A nanobody against a 4Fe-4S dicluster protein

A site made of loops and helices, with greasy side chains set among charged groups and exposed backbone, poses a mixed chemical problem. A binder has to cover the nonpolar surface without stranding polar groups away from water. Here the site belongs to a 4Fe-4S dicluster domain-containing protein from Eubacteriales, and the binder is a 115-residue nanobody.

Target sequence: MKLISPDTTKCVKCYACTEVCPMKVIGISASGFPEPKSYAYRLCINCGYCVDICVFDALHHKVRKQRSSDPGAAIRRYEEMKKKRKSEQEIK

Starting nanobody: QLQLVESGGGLVQAGGSMRLSCAASRNYDDAAWGWHRQAPGKQRELVAKIDGDETYYADSVKGRFTISRDNTKNTVYLQMNSLKVEDTAVYYCAVFDLEDRAGYWGQGTQVTVSS

Co-folded model of the target and the binder:
């Protein structure tokens, strides 16, 4: 039983869930879908950001089974991480 | 600043049809689009998604709803036919821009289906 599992019919492989995870426990499978890393169960803090940020309701979490009706915290974190990545790219 | 603006909602009789529109402020050449709905007291659910040529529909709307896209106007549509009272909800459009890795949500538009 995996900590997280994608619905492959809904997932668009945007990887927002990997970006938003504060513990960086979400990896990418050989088929390109999000999957938990081997240590994910030990390190996951069950914050639910990965479930909340998914635009297409594609990610299921073993502990955080329902989306927040207000995903504001997850959105703010994702936008912060996106700005950091963009800034690092511009250094090139 | 509003990235997505929904329109087309309102009151409709059961068995009727309605088309929702979602206009984006810019062109999303490489993006996936979705329509969600949230009925009172229920969880938000993905109703339809379009990602390139691939579509997804929830079982509850399959065969009645059609998602489509107009690339020249940055607009996505949800055609809703054979409407039922249980389709009553606030409908939200959403987009994920795969190039910029950015997701956006609309403000929602109310759809009310009367018997």
């Amino acid at each position: 039983m995996k900590l997280i599992s994608p619905d492959t019919t809904k997932c668009v492989k945007c990887y927002a869930c990997t970006e938003v995870c504060p513990m960086k426990v979400i990896g990418i499978s050989a088929s390109g879908f999000p999957e938990p890393k081997s240590y994910a169960y030990r390190l996951c803090i069950n914050c639910g950001y990965c479930v909340d940020i998914c635009v297409f309701d594609a990610l299921h979490h073993k502990v955080r089974k329902q989306r927040s009706s207000d995903p504001g915290a997850a959105i703010r974190r994702y936008e912060e991480m996106k700005k950091k990545r963009k800034s690092e790219q511009e250094i090139k | 600043q509003l990235q997505l603006v929904e329109s087309g909602g309102g009151l409709v009789q059961a068995g009727g049809s309605m088309r929702l529109s979602c206009a984006a402020s810019r062109n999303y050449d490489d993006a996936a689009w979705g329509w969600h709905r949230q009925a009172p007291g229920k969880q938000r659910e993905l109703v339809a998604k379009i990602d390139g040529d691939e579509t997804y529909y929830a079982d509850s709307v399959k065969g009645r709803f059609t998602i489509s896209r107009d690339n020249t106007k940055n607009t996505v549509y949800l055609q809703m036919n054979s409407l039922k009272v249980e389709d009553t909800a606030v409908y939200y459009c959403a987009v994920f821009d795969l190039e910029d890795r950015a997701g956006y949500w609309g403000q929602g538009t109310q759809v009310t289906v009367s018997s």

All structures, and all judgments of whether a change strengthens, weakens or preserves binding, are computed rather than measured. Numbering runs sequentially along each chain and follows no antibody scheme.

In the starting model, the nanobody's CDR1 and CDR2 meet the target loop spanning T9 to V12, its framework lies against target V55 and F56, and CDR3 reaches target C14 and the helix bearing Y78 and K82. Each candidate is made from the parent, meaning the best design so far, and every change is in the nanobody.

1. G103->K puts a long cationic side chain on a CDR3 glycine that only grazes target V55 and E79. The predicted binding outlook is strongly negative. The candidate cannot be placed reliably on the target, so crowding by the lysine is only a possible explanation. The starting design remains the parent.

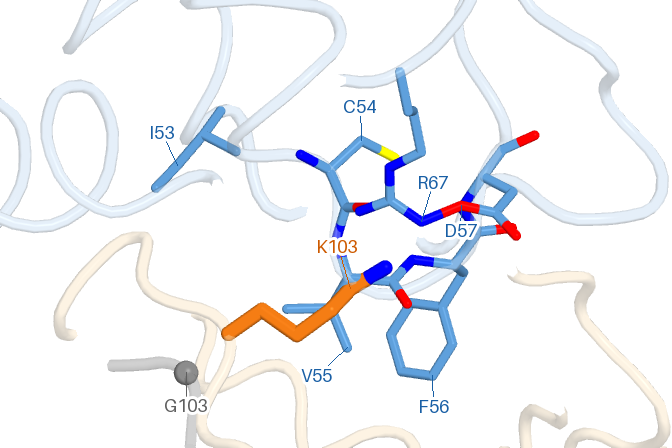
G103->K laid onto the parent's pose, with the old residue gray, the new one orange and target I53, C54, V55, F56, D57 and R67 blue. The close-ups each come from a single predicted structure, whose polar contacts are dashed; the text goes by what most predictions agree on, which may be fewer bonds.

2. F96->V shrinks a CDR3 side chain that rests on target C14, F56 and Y78. If this change is made, predicted binding is comparable. Valine touches target C14, V55 and F56, while the backbone of nanobody L46 loses a hydrogen bond to target D57. A compact hydrophobe seems able to cover this patch adequately, but the change is not kept.

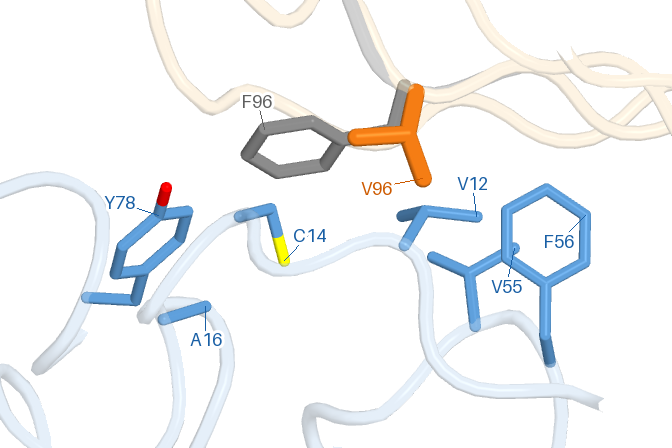
F96->V beside target V12, C14, A16, V55, F56 and Y78.

3. Y56->R replaces a CDR2 ring lying against target T9 and K10. With arginine here, the complex is expected to be far less stable. No dependable arrangement emerges. A flat ring suits the hydrocarbon stem of a lysine, whereas arginine may bring like charges together.

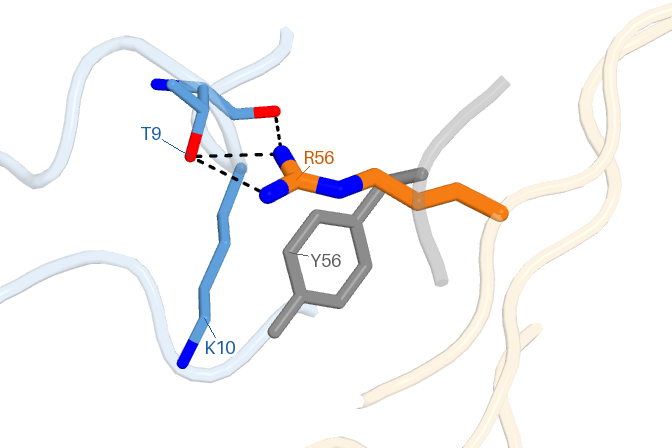
Y56->R beside target T9 and K10.

4. A32->S and K49->M alter two residues that contact target V12 and F56. Nanobody K49, in CDR2, also lies along target K10 and hydrogen bonds to the backbone of T9 and K10. The computed verdict is greatly reduced binding, with no trustworthy geometry. Methionine cannot donate those bonds and serine adds polarity at a greasy spot, so either could be responsible.

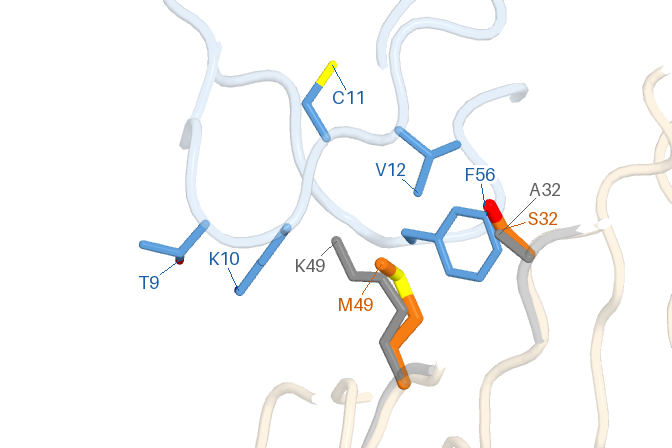
A32->S and K49->M laid onto the parent's pose, with target T9, K10, C11, V12 and F56.

5. D51->Y enlarges a CDR2 residue touching target V12, while F96->V removes the ring from target C14, F56 and Y78. Versus the parent, the pair is predicted to bind far worse, and its placement is uncertain. Because F96->V alone is about neutral, suspicion falls on the bulky tyrosine or on the combination.

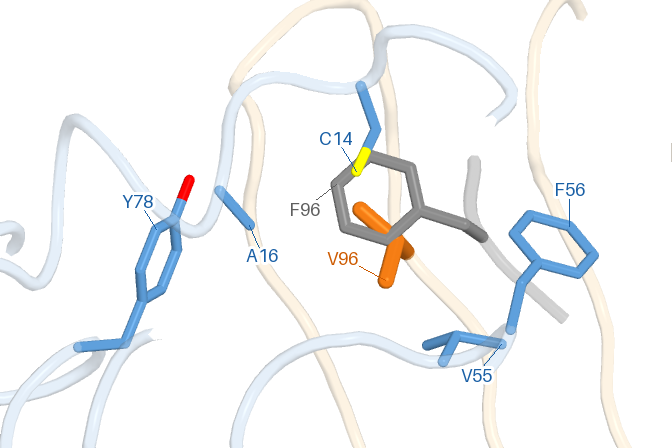
F96->V beside target C14, A16, V55, F56 and Y78.

6. D51->T and D100->N remove two negative charges, one against target V12 and one in CDR3 at the fringe of target K82 and R85. The modelled outlook for binding is much poorer. With no reliable structure, contacts cannot explain the loss or assign it to either change.

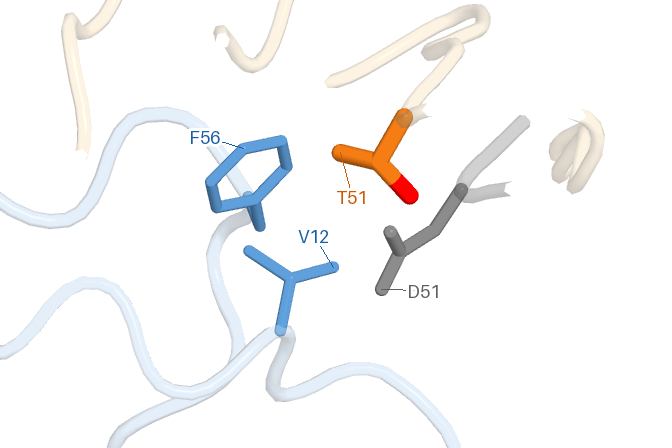
D51->T beside target V12 and F56.

7. Y56->L replaces the ring on target T9 and K10. R101->N shortens a CDR3 arginine that forms a salt bridge with target E19, hydrogen bonds to the backbone of target C14, and bonds through its own backbone to target Y78. If both are made, binding is expected to be far weaker. The model settles on no clear orientation, and lost ring contact or lost polar bonds could each contribute.

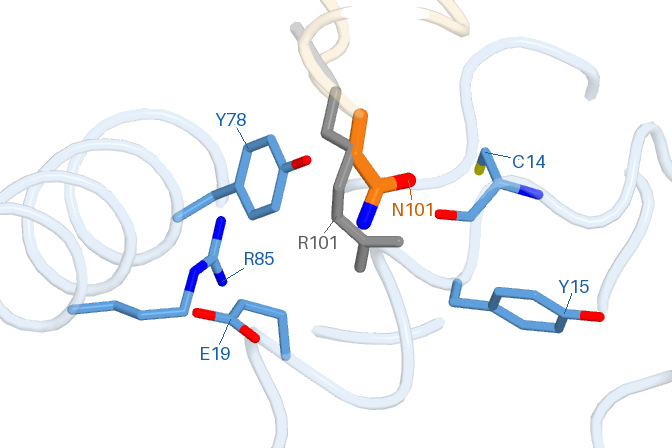
R101->N beside target C14, Y15, E19, Y78 and R85.

8. D100->S puts a small neutral residue where aspartate skims target K82 and R85. Assuming the binder acquires it, the complex is predicted to be more stable. Serine only brushes target K82, and the backbone bond from nanobody L46 to target D57 disappears, so the contacts do not explain the gain. This candidate becomes the parent.

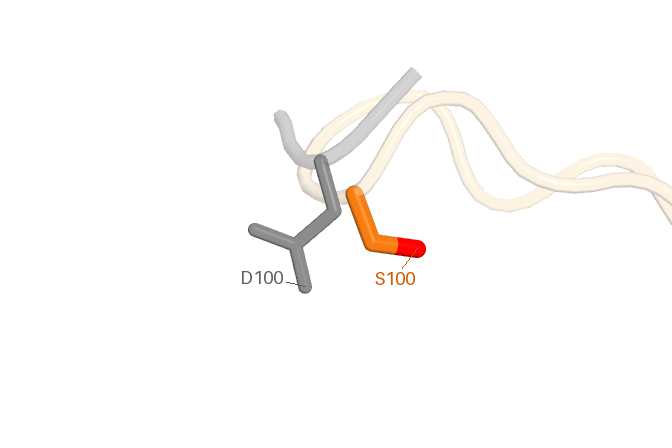
D100->S, with no target residue near enough to be drawn.

9. K49->W and Y56->S change both CDR2 residues that hold target T9 and K10, the lysine also touching target V12 and F56. The verdict is a steep fall in predicted binding, without a credible docking. Tryptophan probably cannot reproduce the lysine's hydrogen bonds, and serine offers little surface, but their effects are not separated.

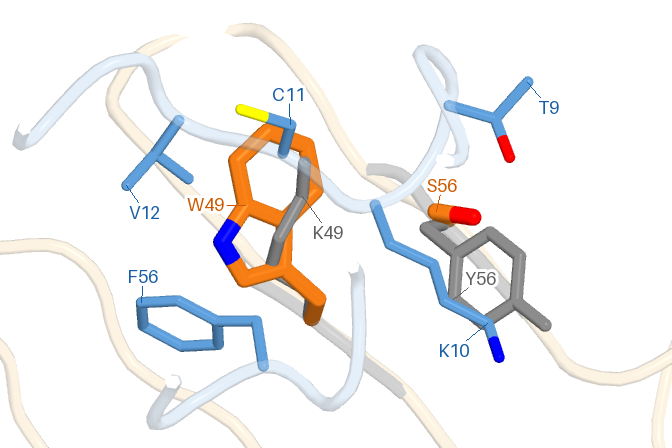
K49->W and Y56->S laid onto the parent's pose, with target T9, K10, C11, V12 and F56.

10. R101->W places a large aromatic group on a residue whose backbone, in this parent, hydrogen bonds to target Y78 and K82. Against the parent, it binds far worse in the calculation. Its contacts cannot be established, though the rigid indole may be too bulky to let the loop approach the helix.

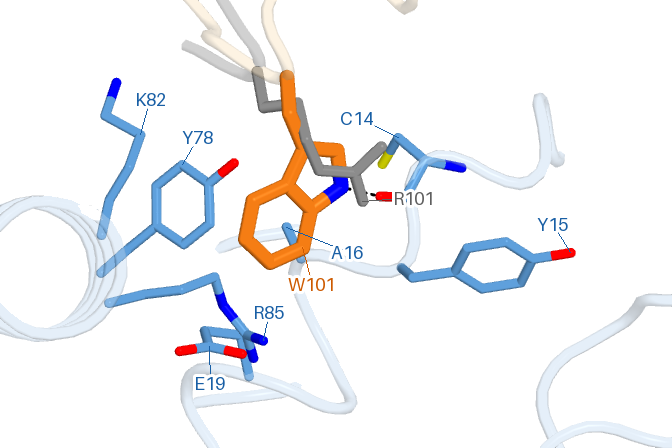
R101->W beside target C14, Y15, A16, E19, Y78, K82 and R85.

11. F96->L substitutes an aliphatic side chain for the ring, which now sits on target C14, A16, V55 and F56. The predicted outlook is sharply negative, and no well-defined complex results. Since valine is tolerated in the earlier parent, shape appears to matter as well as hydrophobicity. Leucine branches farther from the backbone and may fit less well.

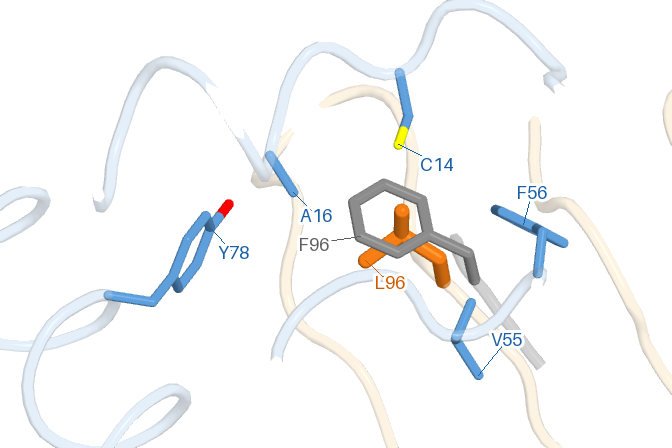
F96->L beside target C14, A16, V55, F56 and Y78.

12. S100->D restores the aspartate at the edge of target K82, and R101->S trims the residue whose backbone bonds to target Y78 and K82. If the two are made, predicted binding is better. Serine keeps both backbone bonds, and the aspartate remains peripheral. This new parent differs from the start only by R101->S, which points to the serine as the useful change. A small side chain may let the backbone bond without the cost of ordering a long arginine.

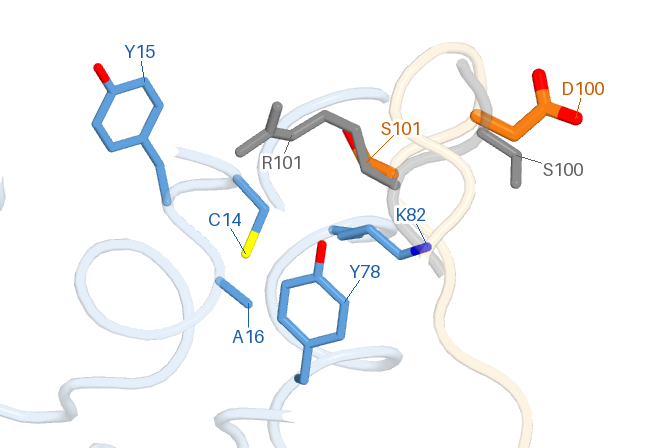
S100->D and R101->S beside target C14, Y15, A16, Y78 and K82.

13. F96->Q brings an amide to the position covering target C14, A16 and F56. With this change, the modelled complex is less stable. Glutamine still reaches target C14 and F56 but not A16. Nanobody L98 gains contact with target V12, and nanobody S101 loses its bond to target K82. A polar group is probably a poor match for this nonpolar patch.

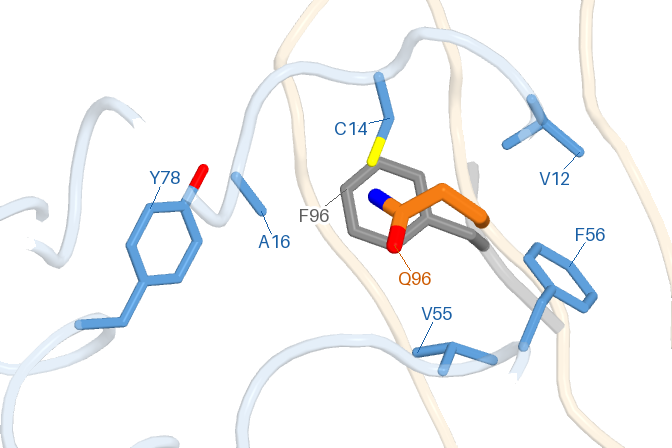
F96->Q beside target V12, C14, A16, V55, F56 and Y78.

14. G103->E adds an acidic side chain where glycine scarcely meets target V55. The computed verdict is reduced binding. Glutamate does lie against target V55 and I75, and nanobody F96 gains contact with target Y78. The cost of drawing a carboxylate out of water beside hydrophobic residues may outweigh the added contact.

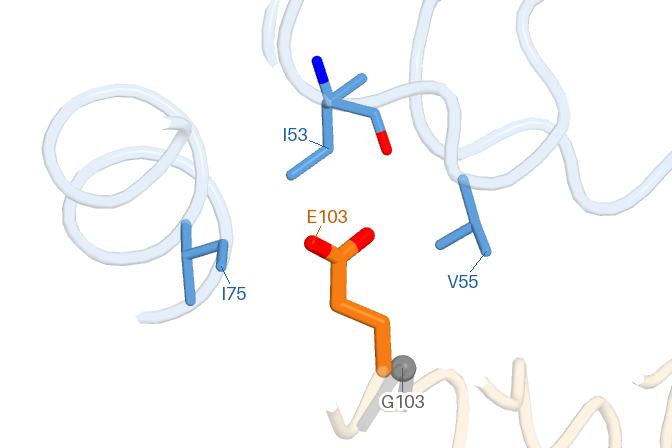
G103->E beside target I53, V55 and I75.

15. D51->E lengthens the acid on target V12, and F96->V reduces the side chain on target C14, A16 and F56. Relative to the parent, the candidate is predicted to bind worse. Glutamate keeps target V12, which nanobody L98 now also touches, and valine meets target C14, V55 and F56. Nanobody S101 trades its bonds to target Y78 and K82 for one to the backbone of target C14. A looser hold on the helix may explain the loss, though neither change can be singled out.

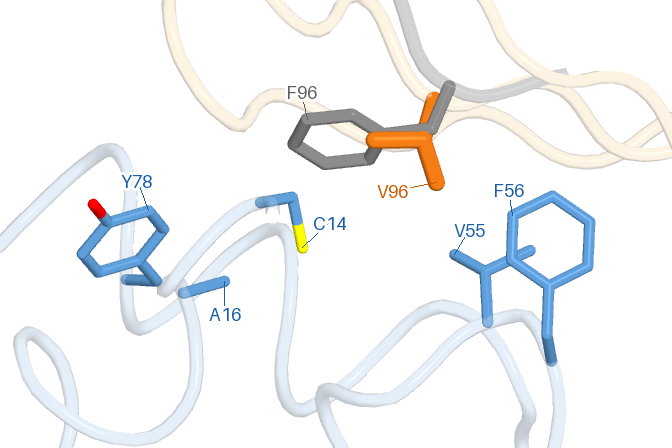
F96->V beside target C14, A16, V55, F56 and Y78.

16. K49->Y exchanges the lysine that bonds to the backbone of target T9 and K10 and leans on target V12 and F56. The computed binding outlook is very unfavorable, and the nanobody finds no secure placement. A stiff phenol probably cannot put its donor where the flexible lysine puts its ammonium group.

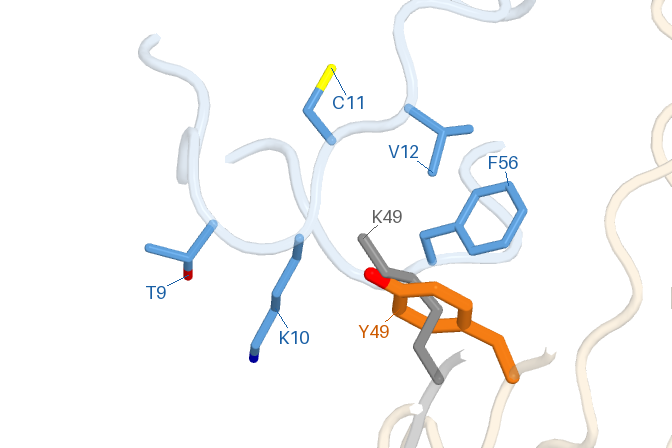
K49->Y beside target T9, K10, C11, V12 and F56.

17. K49->G removes that same side chain from target T9, K10, V12 and F56. If it is made, binding is expected to be far poorer. No reliable complex is available to inspect. Because glycine adds no bulk, the losses at this position likely reflect the missing lysine interactions and not crowding alone.

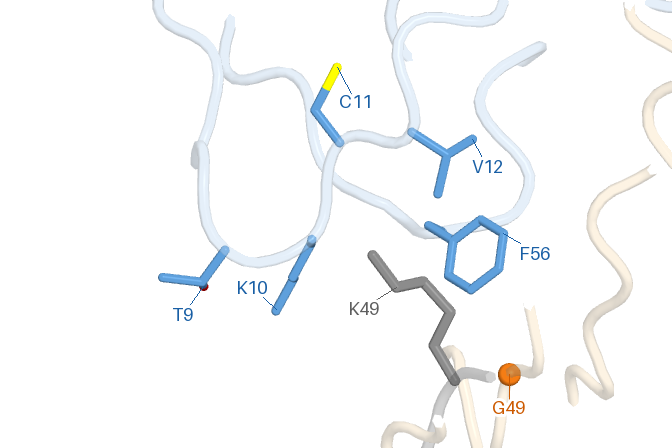
K49->G beside target T9, K10, C11, V12 and F56.

18. L98->P puts proline in place of a CDR3 leucine resting on target C14. Once the binder carries it, the complex is predicted to be much less stable. Proline makes no persistent contact with the target, and nanobody F96 loses target A16. The change seems both to remove a hydrophobic contact and to disturb the neighboring part of the loop.

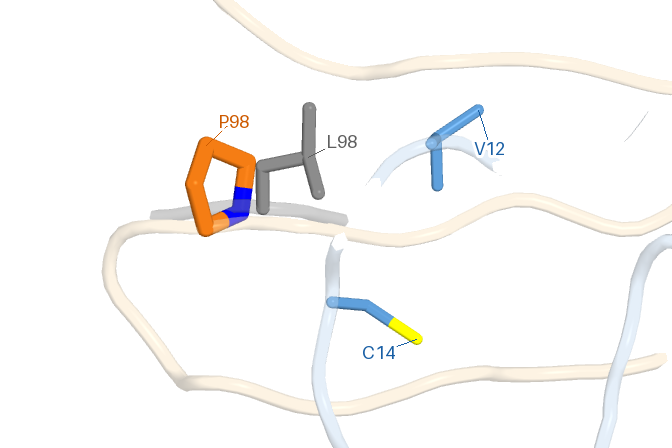
L98->P beside target V12 and C14.

19. G103->P puts proline in place of the CDR3 glycine that lightly touches target V55. The verdict is improved predicted binding. Proline settles against target Y78, and the backbone of nanobody D100 gains a hydrogen bond to target K82. Unlike lysine or glutamate, it offers compact, uncharged surface, and it may also hold the loop in a shape that suits the helix. The change is kept.

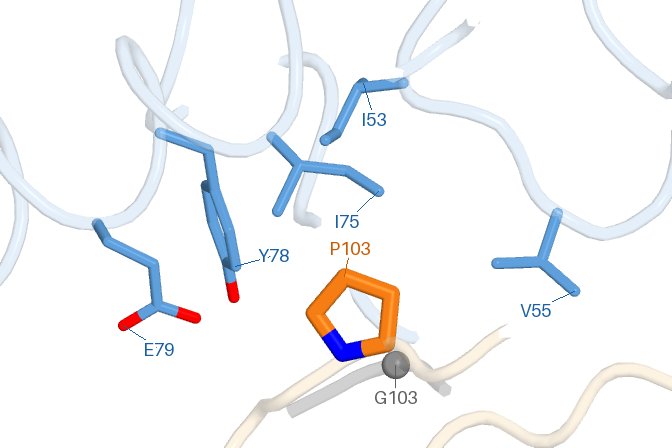
G103->P beside target I53, V55, I75, Y78 and E79.

Candidate 19 ranks highest in the series. It differs from the start by R101->S and G103->P, and is predicted to bind far better, with a confidently modelled interface.

Final nanobody: QLQLVESGGGLVQAGGSMRLSCAASRNYDDAAWGWHRQAPGKQRELVAKIDGDETYYADSVKGRFTISRDNTKNTVYLQMNSLKVEDTAVYYCAVFDLEDSAPYWGQGTQVTVSS

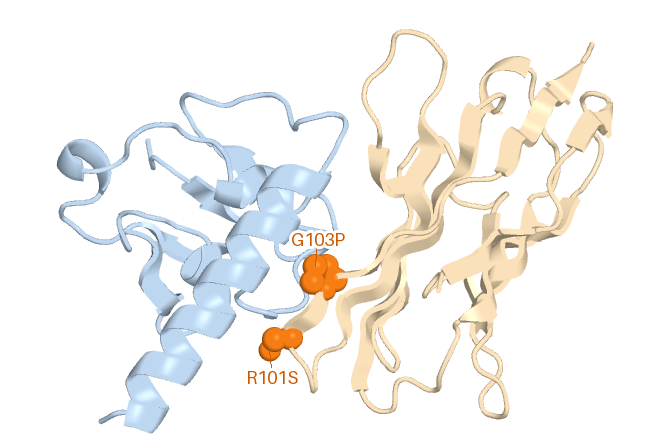
The final complex, with the target pale blue, the nanobody pale orange and the side chains from R101->S and G103->P as orange spheres.

The predictions favor a binder that covers the target's nonpolar V12, C14, V55 and F56 while hydrogen bonding to the backbone nearby. In CDR2, they favor K49 for the backbone of target T9 and K10, with aromatic Y56 alongside. Nanobody A32 and D51 are also best retained, although they are varied only alongside other changes. In CDR3, F96 and L98 supply the hydrophobic cover, with valine a tolerable substitute at 96 in the starting design. Framework H36, Q43, R44, L46 and W105 add modelled contacts whose importance is untested.

Facing target Y78 and K82, the predictions favor compact residues and bonds made by the nanobody's backbone, with serine at 101 and proline at 103. They disfavor any tested replacement of nanobody K49, arginine at 56, leucine or glutamine at 96, proline at 98, tryptophan at 101 and a charge of either sign at 103.